# An antibody Fv against a pyocin knob domain protein

## The starting interface

The starting design is an antibody Fv set mainly against loops of a pyocin knob domain-containing protein from Phocaeicola plebeius. All structures and effects here are computed, with no experimental confirmation.

Target: MGGLLGINPSWLRWKGVLEIEVDVNTIIEPGIYQILSSHTGNNKPPIFGLLEVYGDEKGANITVQRVTSFTTNTSVQRVKSSANNWTQWE

Starting design: VH: EVQLVQSGPEVKKPGASIKVSCRASGYNFIGHGITWVRQAPGQGLEWMGWILIFERYTNSAQKFQGRVTMTTDTSTSTAYMEVRSLRSDDTAVYYCARDQDEFSGQPSAGYWGQGTLVTVSS VL: DIVMTQSPLSLPVTLGQPASISCRSSRGLVNSNGNSYLNWFQQRPGQSPRRLIHNASNRASGVPDRFSGSGSRTDFTLKISRVEAEDVGVYYCMQTFKQLPTFGQGTKVEIK

Folding the sequences together gives this model.
């Protein structure tokens, strides 16, 4: 299993399509989301598709966000530390 | 050449439904969203809704909640908008429009159809 | 919903003179990477609308350079440097920042 702390299988829960104006930094509840190509909110990834969020349910310790493209063979991810710092999308 | 060709004008009675078609050509149909805008006689433009075809996502204005359905047929590159329970104040020209850039998702309405006049009268 | 307010609603102009149309939004339309989700459209009499400006200041393909857009956050302006007879029509601003786009009321430009 992935190597991230505390991976919980229930994190495969569908959470819905993000409203386009939402700041992606605020999406810390574990689950599976869709991020639309129309997203306008801050900190949006450079691609659109399936957004997976891993971490503790309150986002207090570490959060991983990964986006897998619907149109190409690419994905990007980033990590938020307990200090509330996000790495860049890579 | 990008073209959006809409169905012809129609006259309807209150309570009926209308389904306006918008046939697209000259581009990758699923790579762009389709937006629907109407304009009542002598009035401004009003967004009705939009569809992101590849993403299978639709959104419509709250004003039309429960009355508007937007669909597509990718085999014919045609978008449809159905408005149910028509009222006299639904009399308008209905436009379809395509967003500007492939897979950008922005409903910026870079290309427009010719419009479809729908008249609702008793 | 985001309310877009245009001023003036009617703008009589003299050929060859400049014209200016204001558009104000009820909330900011710019995200942290600098994109402005504000567009301008022109609708000539009897025609479909066409896009003039996107991203607040970028002219669409084929739009003459006498048209320019400016503004930030909530206050935006469309300018015509020298009005020509073909510029008669109604001009609309539109935001695409929130899920459902909204238009301003329109500004009718006509020759005096």
């Amino acid at each position: 299993m992935g190597g991230l702390l505390g991976i919980n299988p229930s994190w495969l829960r569908w959470k819905g399509v993000l409203e386009i104006e939402v700041d992606v930094n605020t999406i810390i509840e574990p689950g599976i989301y869709q991020i639309l190509s129309s997203h306008t909110g801050n900190n949006k990834p450079p691609i659109f598709g399936l957004l997976e969020v891993y971490g503790d349910e309150k986002g207090a310790n570490i959060t991983v966000q990964r986006v897998t493209s619907f149109t190409t063979n690419t994905s990007v991810q980033r990590v938020k530390s307990s200090a509330n710092n996000w790495t860049q999308w890579e | 050449e990008v073209q959006l060709v809409q169905s012809g004008p129609e006259v309807k009675k209150p309570g009926a439904s209308i389904k306006v078609s918008c046939r697209a050509s000259g581009y990758n149909f699923i790579g762009h969203g389709i937006t629907w805008v109407r304009q009542a006689p002598g009035q401004g433009l009003e967004w009705m809704g939009w569809i992101l075809i590849f993403e299978r996502y639709t959104n419509s204005a709250q004003k039309f909640q429960g009355r508007v359905t937007m669909t597509t047929d990718t085999s014919t590159s045609t978008a449809y908008m159905e408005v149910r329970s028509l009222r006299s104040d639904d009399t308008a020209v209905y436009y379809c429009a395509r967003d500007q850039d492939e897979f950008s998702g922005q409903p910026s309405a870079g290309y427009w159809g010719q419009g479809t006049l729908v008249t609702v009268s008793s | 919903d985001i309310v877009m307010t245009q001023s003036p609603l009617s703008l009589p102009v003299t050929l060859g003179q400049p014209a200016s149309i204001s558009c104000r939004s009820s909330r900011g339309l710019v995200n942290s990477n600098g994109n402005s989700y504000l567009n301008w459209f022109q609708q000539r009499p009897g025609q479909s609308p066409r896009r003039l400006i996107h991203n607040a200041s970028n002219r669409a393909s084929g739009v003459p350079d006498r048209f320019s857009g400016s503004g930030s956050r909530t206050d935006f302006t469309l300018k015509i440097s020298r009005v020509e007879a073909e510029d008669v029509g109604v001009y609309y601003c539109m935001q695409t920042f929130k899920q459902l786009p909204t238009f301003g009321q329109g500004t009718k430009v006509e020759i005096k």

Numbering is sequential along each chain. Heavy-chain CDR-H2 covers target Val17, Leu36 to Ser38, Phe48, Phe70 and Thr71, with CDR-H3 alongside. Light-chain CDR-L1 meets target Thr40, Asn42 and Lys44, while CDR-L3 lies against Ile20, Glu21 and Thr40. The starting design is the initial running best, and each candidate is built on and compared with the running best.

## The light-chain loops and CDR-H3

The first candidate has glycine in place of heavy-chain Gln106 and asparagine in place of light-chain Ser32. The glutamine hydrogen-bonds to the target's Ser38 backbone, and the serine packs against and hydrogen-bonds to target Asn42. The predicted outcome is a gain in binding, and both mutations carry forward. Gly106 only grazes Ser38, but Asn32 still holds Asn42 and adds hydrogen bonds to the backbone and side chain of target Asn43. The longer amide plausibly suits this polar loop, though neither mutation is tested alone.

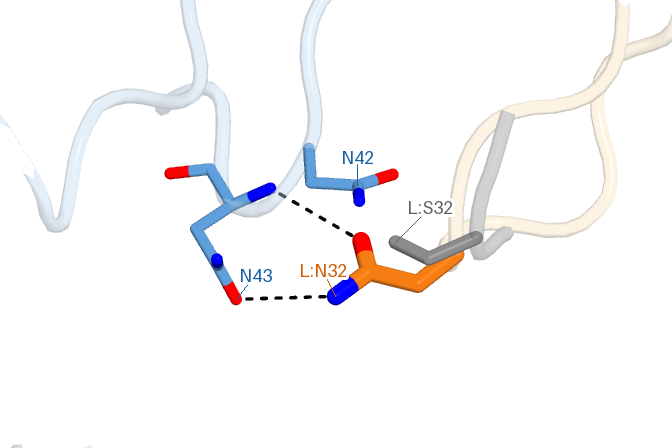
Asparagine in place of light-chain Ser32 beside target Asn42 and Asn43, with the old side chain gray, the new one orange and target residues blue. The close-ups each come from a single predicted structure, whose polar contacts are dashed; some don't hold up in repeat predictions, and the text doesn't count them.

Next come glutamate in place of heavy-chain Gly105, which brushes target Ser38, and tryptophan in place of light-chain Tyr37, which packs on target Thr40 and hydrogen-bonds to Lys44. The predicted effect on binding is strongly unfavorable. No reliable pose emerges. Both replacements are larger, so crowding is possible, and tryptophan also lacks tyrosine's hydroxyl.

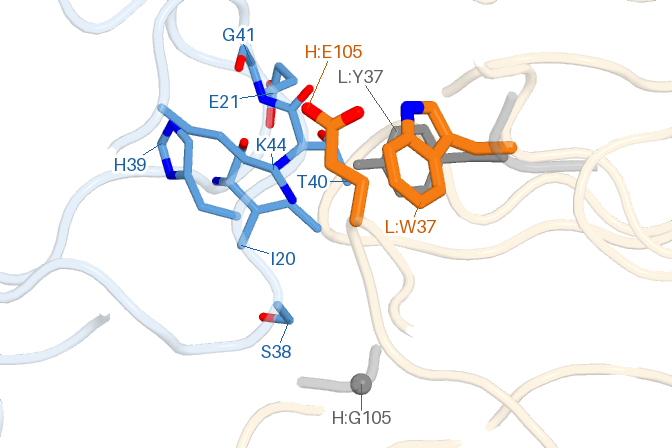
Tryptophan in place of light-chain Tyr37 and glutamate in place of heavy-chain Gly105, laid onto the earlier pose near target Ser38, Thr40 and Lys44.

The light chain is then altered by glutamine in place of Tyr37 and arginine in place of Phe97. Both rings rest on target Thr40, and Phe97 also packs on Glu21 and hydrogen-bonds to Thr40 through its own backbone. The modelled grip is greatly loosened, with no dependable placement. Two flexible polar side chains probably cannot replace the flat surfaces around Thr40.

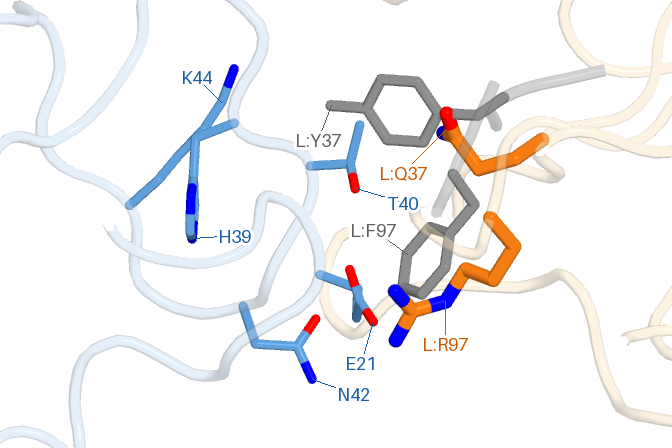
Arginine in place of light-chain Phe97 and glutamine in place of Tyr37, with target Glu21, Thr40 and Lys44.

Another candidate puts threonine in place of both heavy-chain Ser104, which has no steady target contact, and light-chain Phe97, the ring against target Glu21 and Thr40. The computed outcome is a large loss of binding, and the pose is uncertain. Losing the ring is the likelier cause, although the heavy-chain mutation may contribute.

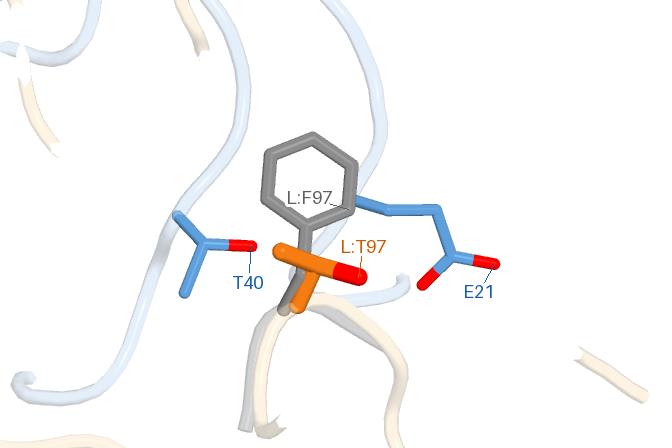
Threonine in place of light-chain Phe97, with target Glu21 and Thr40.

Proline in place of light-chain Leu100 changes a CDR-L3 residue with no lasting target contact. The predicted effect on binding is favorable, and the proline joins the running best. It makes no steady contact either, but light-chain Lys98 gains a salt bridge to target Glu21, while light-chain Gln99 loses a hydrogen bond to the target's Ile20 backbone. Proline restricts the backbone, so it may help by shaping the loop.

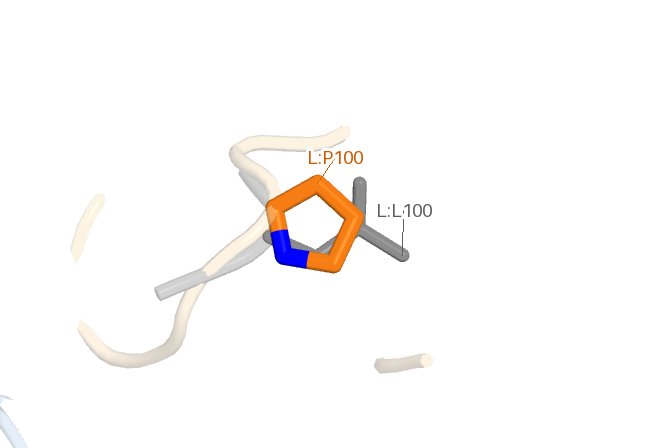
Proline in place of light-chain Leu100, with no target residue close enough to draw.

The binder next takes aspartate in place of light-chain Asn31, which hydrogen-bonds to the target's Thr40 backbone. Its predicted grip is sharply loosened. The pose shifts, Asp31 only skims target Thr40 and Asn42, and the hydrogen bonds from light-chain Asn32 to Asn43 and from Tyr37 to Lys44 disappear. Aspartate matches asparagine in size but is charged and cannot donate a side-chain hydrogen bond, which likely unsettles this network.

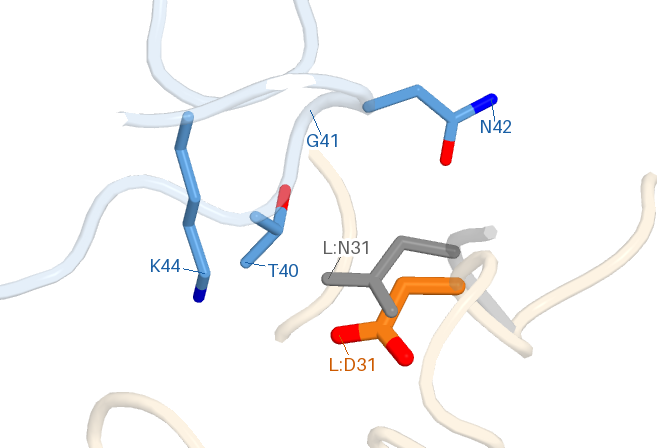
Aspartate in place of light-chain Asn31, with target Thr40, Gly41, Asn42 and Lys44.

## The Ser37, Ile20 and Phe70 surfaces

One candidate combines serine in place of heavy-chain Gly105 with proline in place of light-chain Thr96. The glycine lightly touches target Ser37 and Ser38, and the threonine Ile20 and Thr40. The expected outcome is a large loss of binding. The new residues remain marginal contacts, but heavy-chain Glu55 loses its hydrogen bonds to target Ser37 and its packing on Phe48. Either mutation could be reshaping a loop and disturbing the fit indirectly.

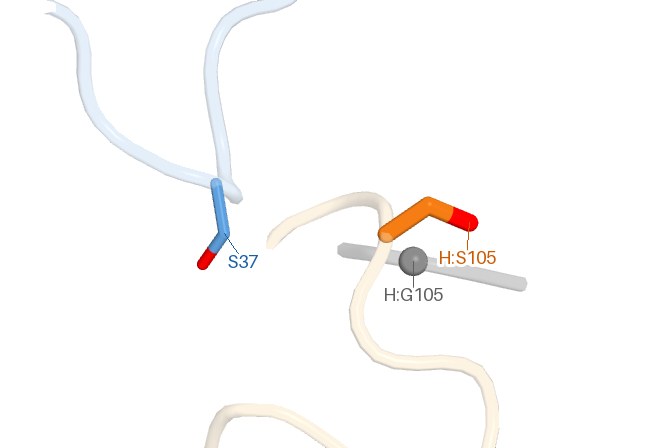
Serine in place of heavy-chain Gly105, with target Ser37.

The next has leucine in place of both light-chain Asn33, which grazes target Lys44, and light-chain Gln99, which packs on target Ile20. The modelled effect on binding is favorable, and both leucines carry forward. Leu33 packs on Lys44, presumably along its hydrocarbon stem, and Leu99 gives Ile20 a nonpolar partner. Better hydrophobic matching is plausible at either site.

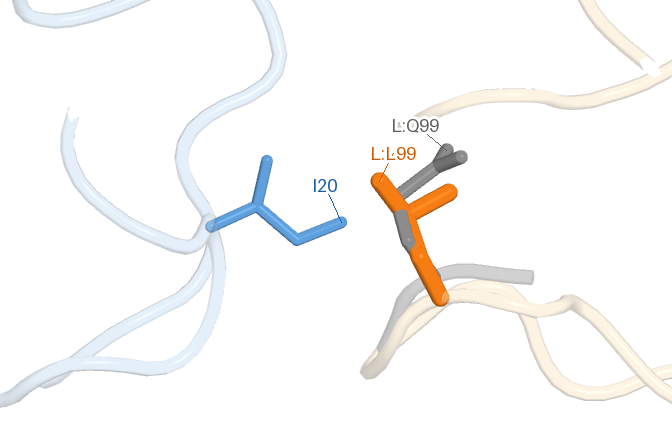
Leucine in place of light-chain Gln99, with target Ile20.

Leucine in place of heavy-chain Phe54 removes a ring that lies on target Phe70 and Thr71. The predicted grip stays much as it was, and the running best keeps phenylalanine. Leu54 packs on Thr71 alone, suggesting that the Phe70 contact adds little.

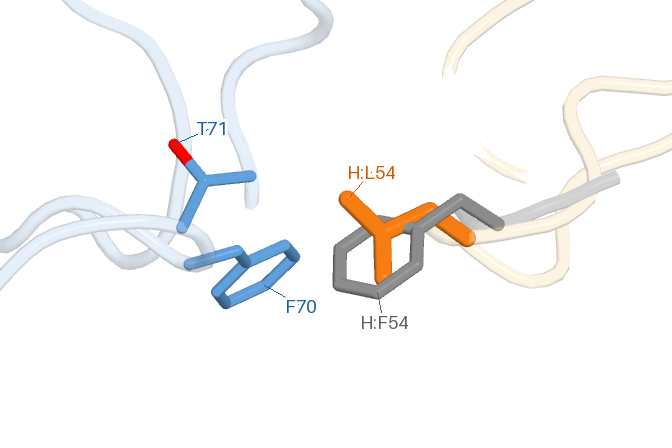
Leucine in place of heavy-chain Phe54, with target Phe70 and Thr71.

## Around Glu21 and Thr40

Leucine in place of light-chain Tyr37 comes with histidine in place of light-chain Lys98. The tyrosine engages target Thr40 and Lys44, and the lysine pairs with Glu21. The predicted outcome is a steep loss of binding, without a trustworthy pose. Leucine cannot hydrogen-bond to Lys44, and histidine is shorter than lysine and mostly neutral, so both may cost something.

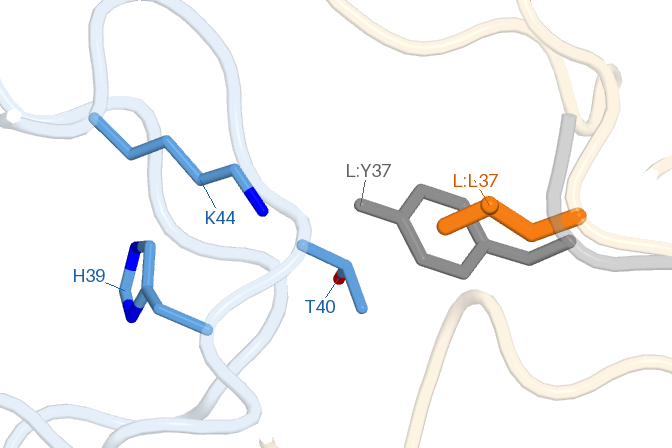
Leucine in place of light-chain Tyr37, laid onto the earlier pose beside target His39, Thr40 and Lys44.

A further candidate has alanine in place of heavy-chain Ser104, now brushing target Ser37, and glutamine in place of light-chain Phe97, which covers target Glu21 and Thr40. The computed effect on binding is strongly unfavorable, and no clear pose forms. Suspicion again falls on the ring, but position 104 has also changed again.

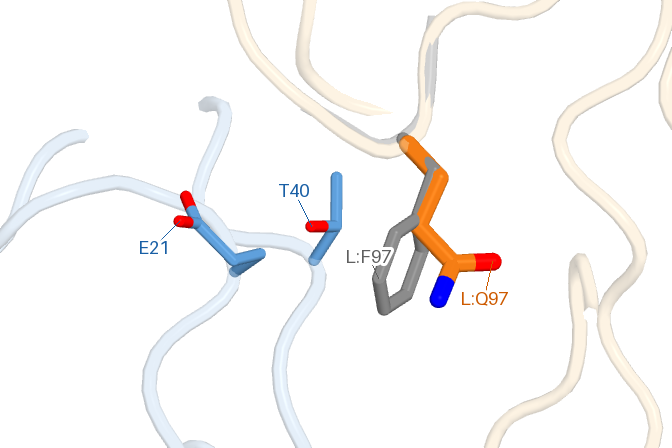
Glutamine in place of light-chain Phe97, laid onto the earlier pose beside target Glu21 and Thr40.

The light chain then takes serine in place of Arg27, which just reaches target Glu21, and isoleucine in place of Leu99, which sits on target Ile20. The expected grip is essentially unchanged, and neither mutation is kept. Ser27 has no steady contact, while Ile99 preserves the packing. The salt bridge from light-chain Lys98 to Glu21 disappears, so it may be dispensable.

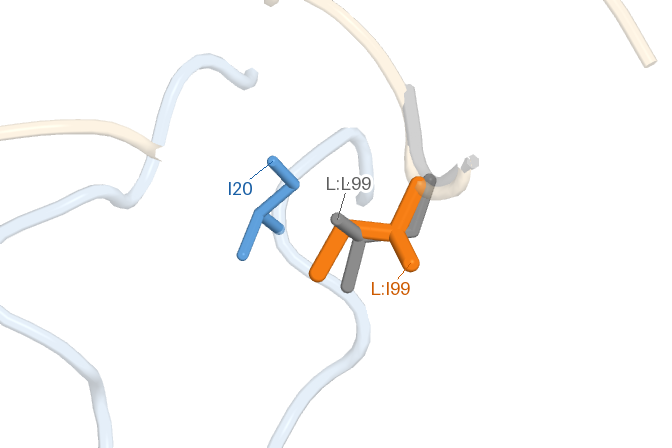
Isoleucine in place of light-chain Leu99, with target Ile20.

Arginine in place of light-chain Tyr37 and leucine in place of light-chain Phe97 replace both rings on target Thr40. The modelled outcome is a large loss of binding, with the placement unresolved. Besides sacrificing aromatic packing, the pair may put a positive charge near target Lys44.

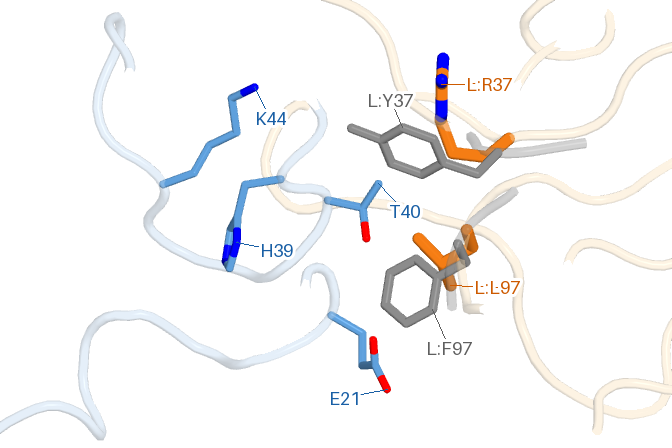
Leucine in place of light-chain Phe97 and arginine in place of Tyr37, with target Glu21, His39, Thr40 and Lys44.

## CDR-H2 and the light-chain contacts

Arginine in place of heavy-chain Glu55 changes a residue that packs on target Leu36 and Phe48 and hydrogen-bonds to the backbone and side chain of Ser37. The predicted effect on binding is strongly unfavorable, and no credible pose remains. Ser37 probably needs an acceptor here, whereas arginine is a bulkier donor of opposite charge.

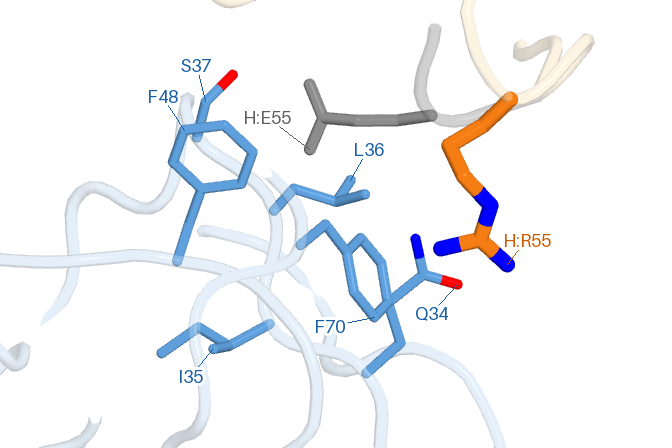
Arginine in place of heavy-chain Glu55, laid onto the earlier pose near target Leu36, Ser37 and Phe48.

The binder is next altered by asparagine in place of heavy-chain Leu52, which rests on target Leu36, and leucine in place of light-chain Phe97, which rests on target Glu21 and Thr40. Its computed grip is loosened. Asn52 merely grazes Ser37, and Leu97 keeps the backbone hydrogen bond to Thr40 but not the packing, so both sites plausibly contribute. Because a pose survives with Leu97 here, Arg37 probably shares responsibility for the earlier, larger loss.

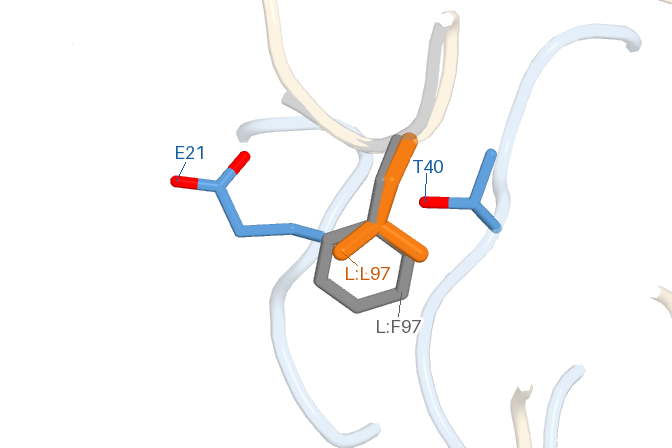
Leucine in place of light-chain Phe97, with target Glu21 and Thr40.

Another candidate pairs aspartate in place of light-chain Ala60, which has no steady target contact, with tyrosine in place of light-chain Phe97, the partner of target Glu21 and Thr40. The predicted outcome is no real change in binding, and the running best stands. Asp60 stays out of contact, and Tyr97 reproduces phenylalanine's interactions, supporting the idea that the ring is what matters.

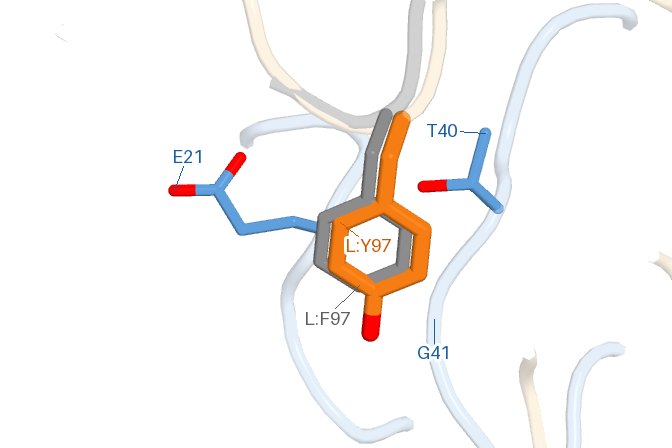
Tyrosine in place of light-chain Phe97, with target Glu21, Thr40 and Gly41.

Leucine in place of light-chain Asn32 comes with asparagine in place of light-chain Leu99. Asn32 hydrogen-bonds to target Asn42 and Asn43, and Leu99 packs on Ile20. The expected effect on binding is strongly unfavorable, with no settled pose. Each site appears mismatched, with a nonpolar side chain facing amides and an amide facing a nonpolar one.

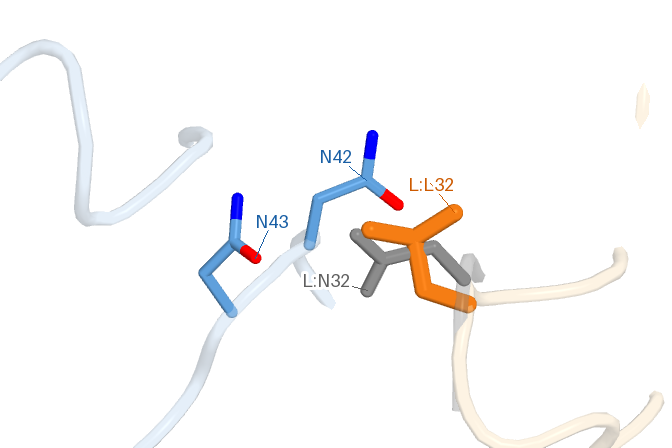
Leucine in place of light-chain Asn32, laid onto the earlier pose beside target Asn42 and Asn43.

Lysine in place of heavy-chain Tyr57, which covers target Val17 and Leu36, is also combined with leucine in place of light-chain Asn32, the partner of target Asn42 and Asn43. The predicted grip is greatly loosened, and the pose is again uncertain. Leu32 is common to both losses, but a charge on the hydrophobic patch could be costly too.

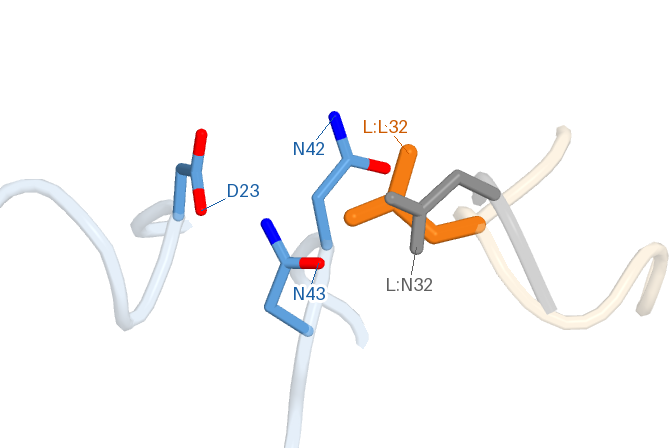
Leucine in place of light-chain Asn32, laid onto the earlier pose near target Asp23, Asn42 and Asn43.

## The assembled interface

The best design overall carries heavy-chain Gly106 and light-chain Asn32, Leu33, Leu99 and Pro100. It is predicted to bind far better than the starting design, with moderate confidence in the interface.

Final design: VH: EVQLVQSGPEVKKPGASIKVSCRASGYNFIGHGITWVRQAPGQGLEWMGWILIFERYTNSAQKFQGRVTMTTDTSTSTAYMEVRSLRSDDTAVYYCARDQDEFSGGPSAGYWGQGTLVTVSS VL: DIVMTQSPLSLPVTLGQPASISCRSSRGLVNNLGNSYLNWFQQRPGQSPRRLIHNASNRASGVPDRFSGSGSRTDFTLKISRVEAEDVGVYYCMQTFKLPPTFGQGTKVEIK

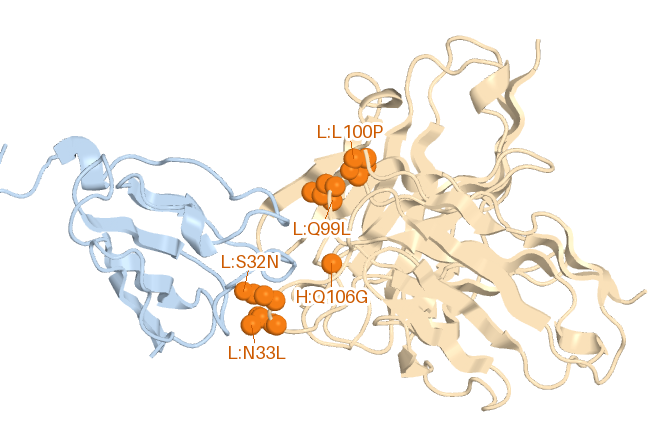
The final complex, with the target pale blue, the binder pale orange and side chains that differ from the start as orange spheres.

## What the target wants

The predictions favor precise polar partners for the target's Ser37 to Lys44 loop: heavy-chain Glu55 at Ser37, light-chain Asn31 at the Thr40 backbone and light-chain Asn32 at Asn42 and Asn43. The first two have the clearest support, from single mutations. Target Thr40 appears to want aromatic neighbors, with tyrosine at light-chain 37 and phenylalanine or tyrosine at 97, though these positions are only changed alongside others.

Around that center, the predictions favor nonpolar cover: leucine or isoleucine at light-chain 99 for target Ile20, light-chain Leu33 along Lys44, and heavy-chain Leu52 and Tyr57 over Leu36 and Val17. Light-chain Pro100 seems to help indirectly, and heavy-chain 54 tolerates leucine.

The predictions argue against aspartate at light-chain 31 and arginine at heavy-chain 55. On the weaker evidence of paired mutations, they also discourage replacing light-chain Tyr37, removing the ring at 97, putting leucine at 32 or enlarging heavy-chain Gly105.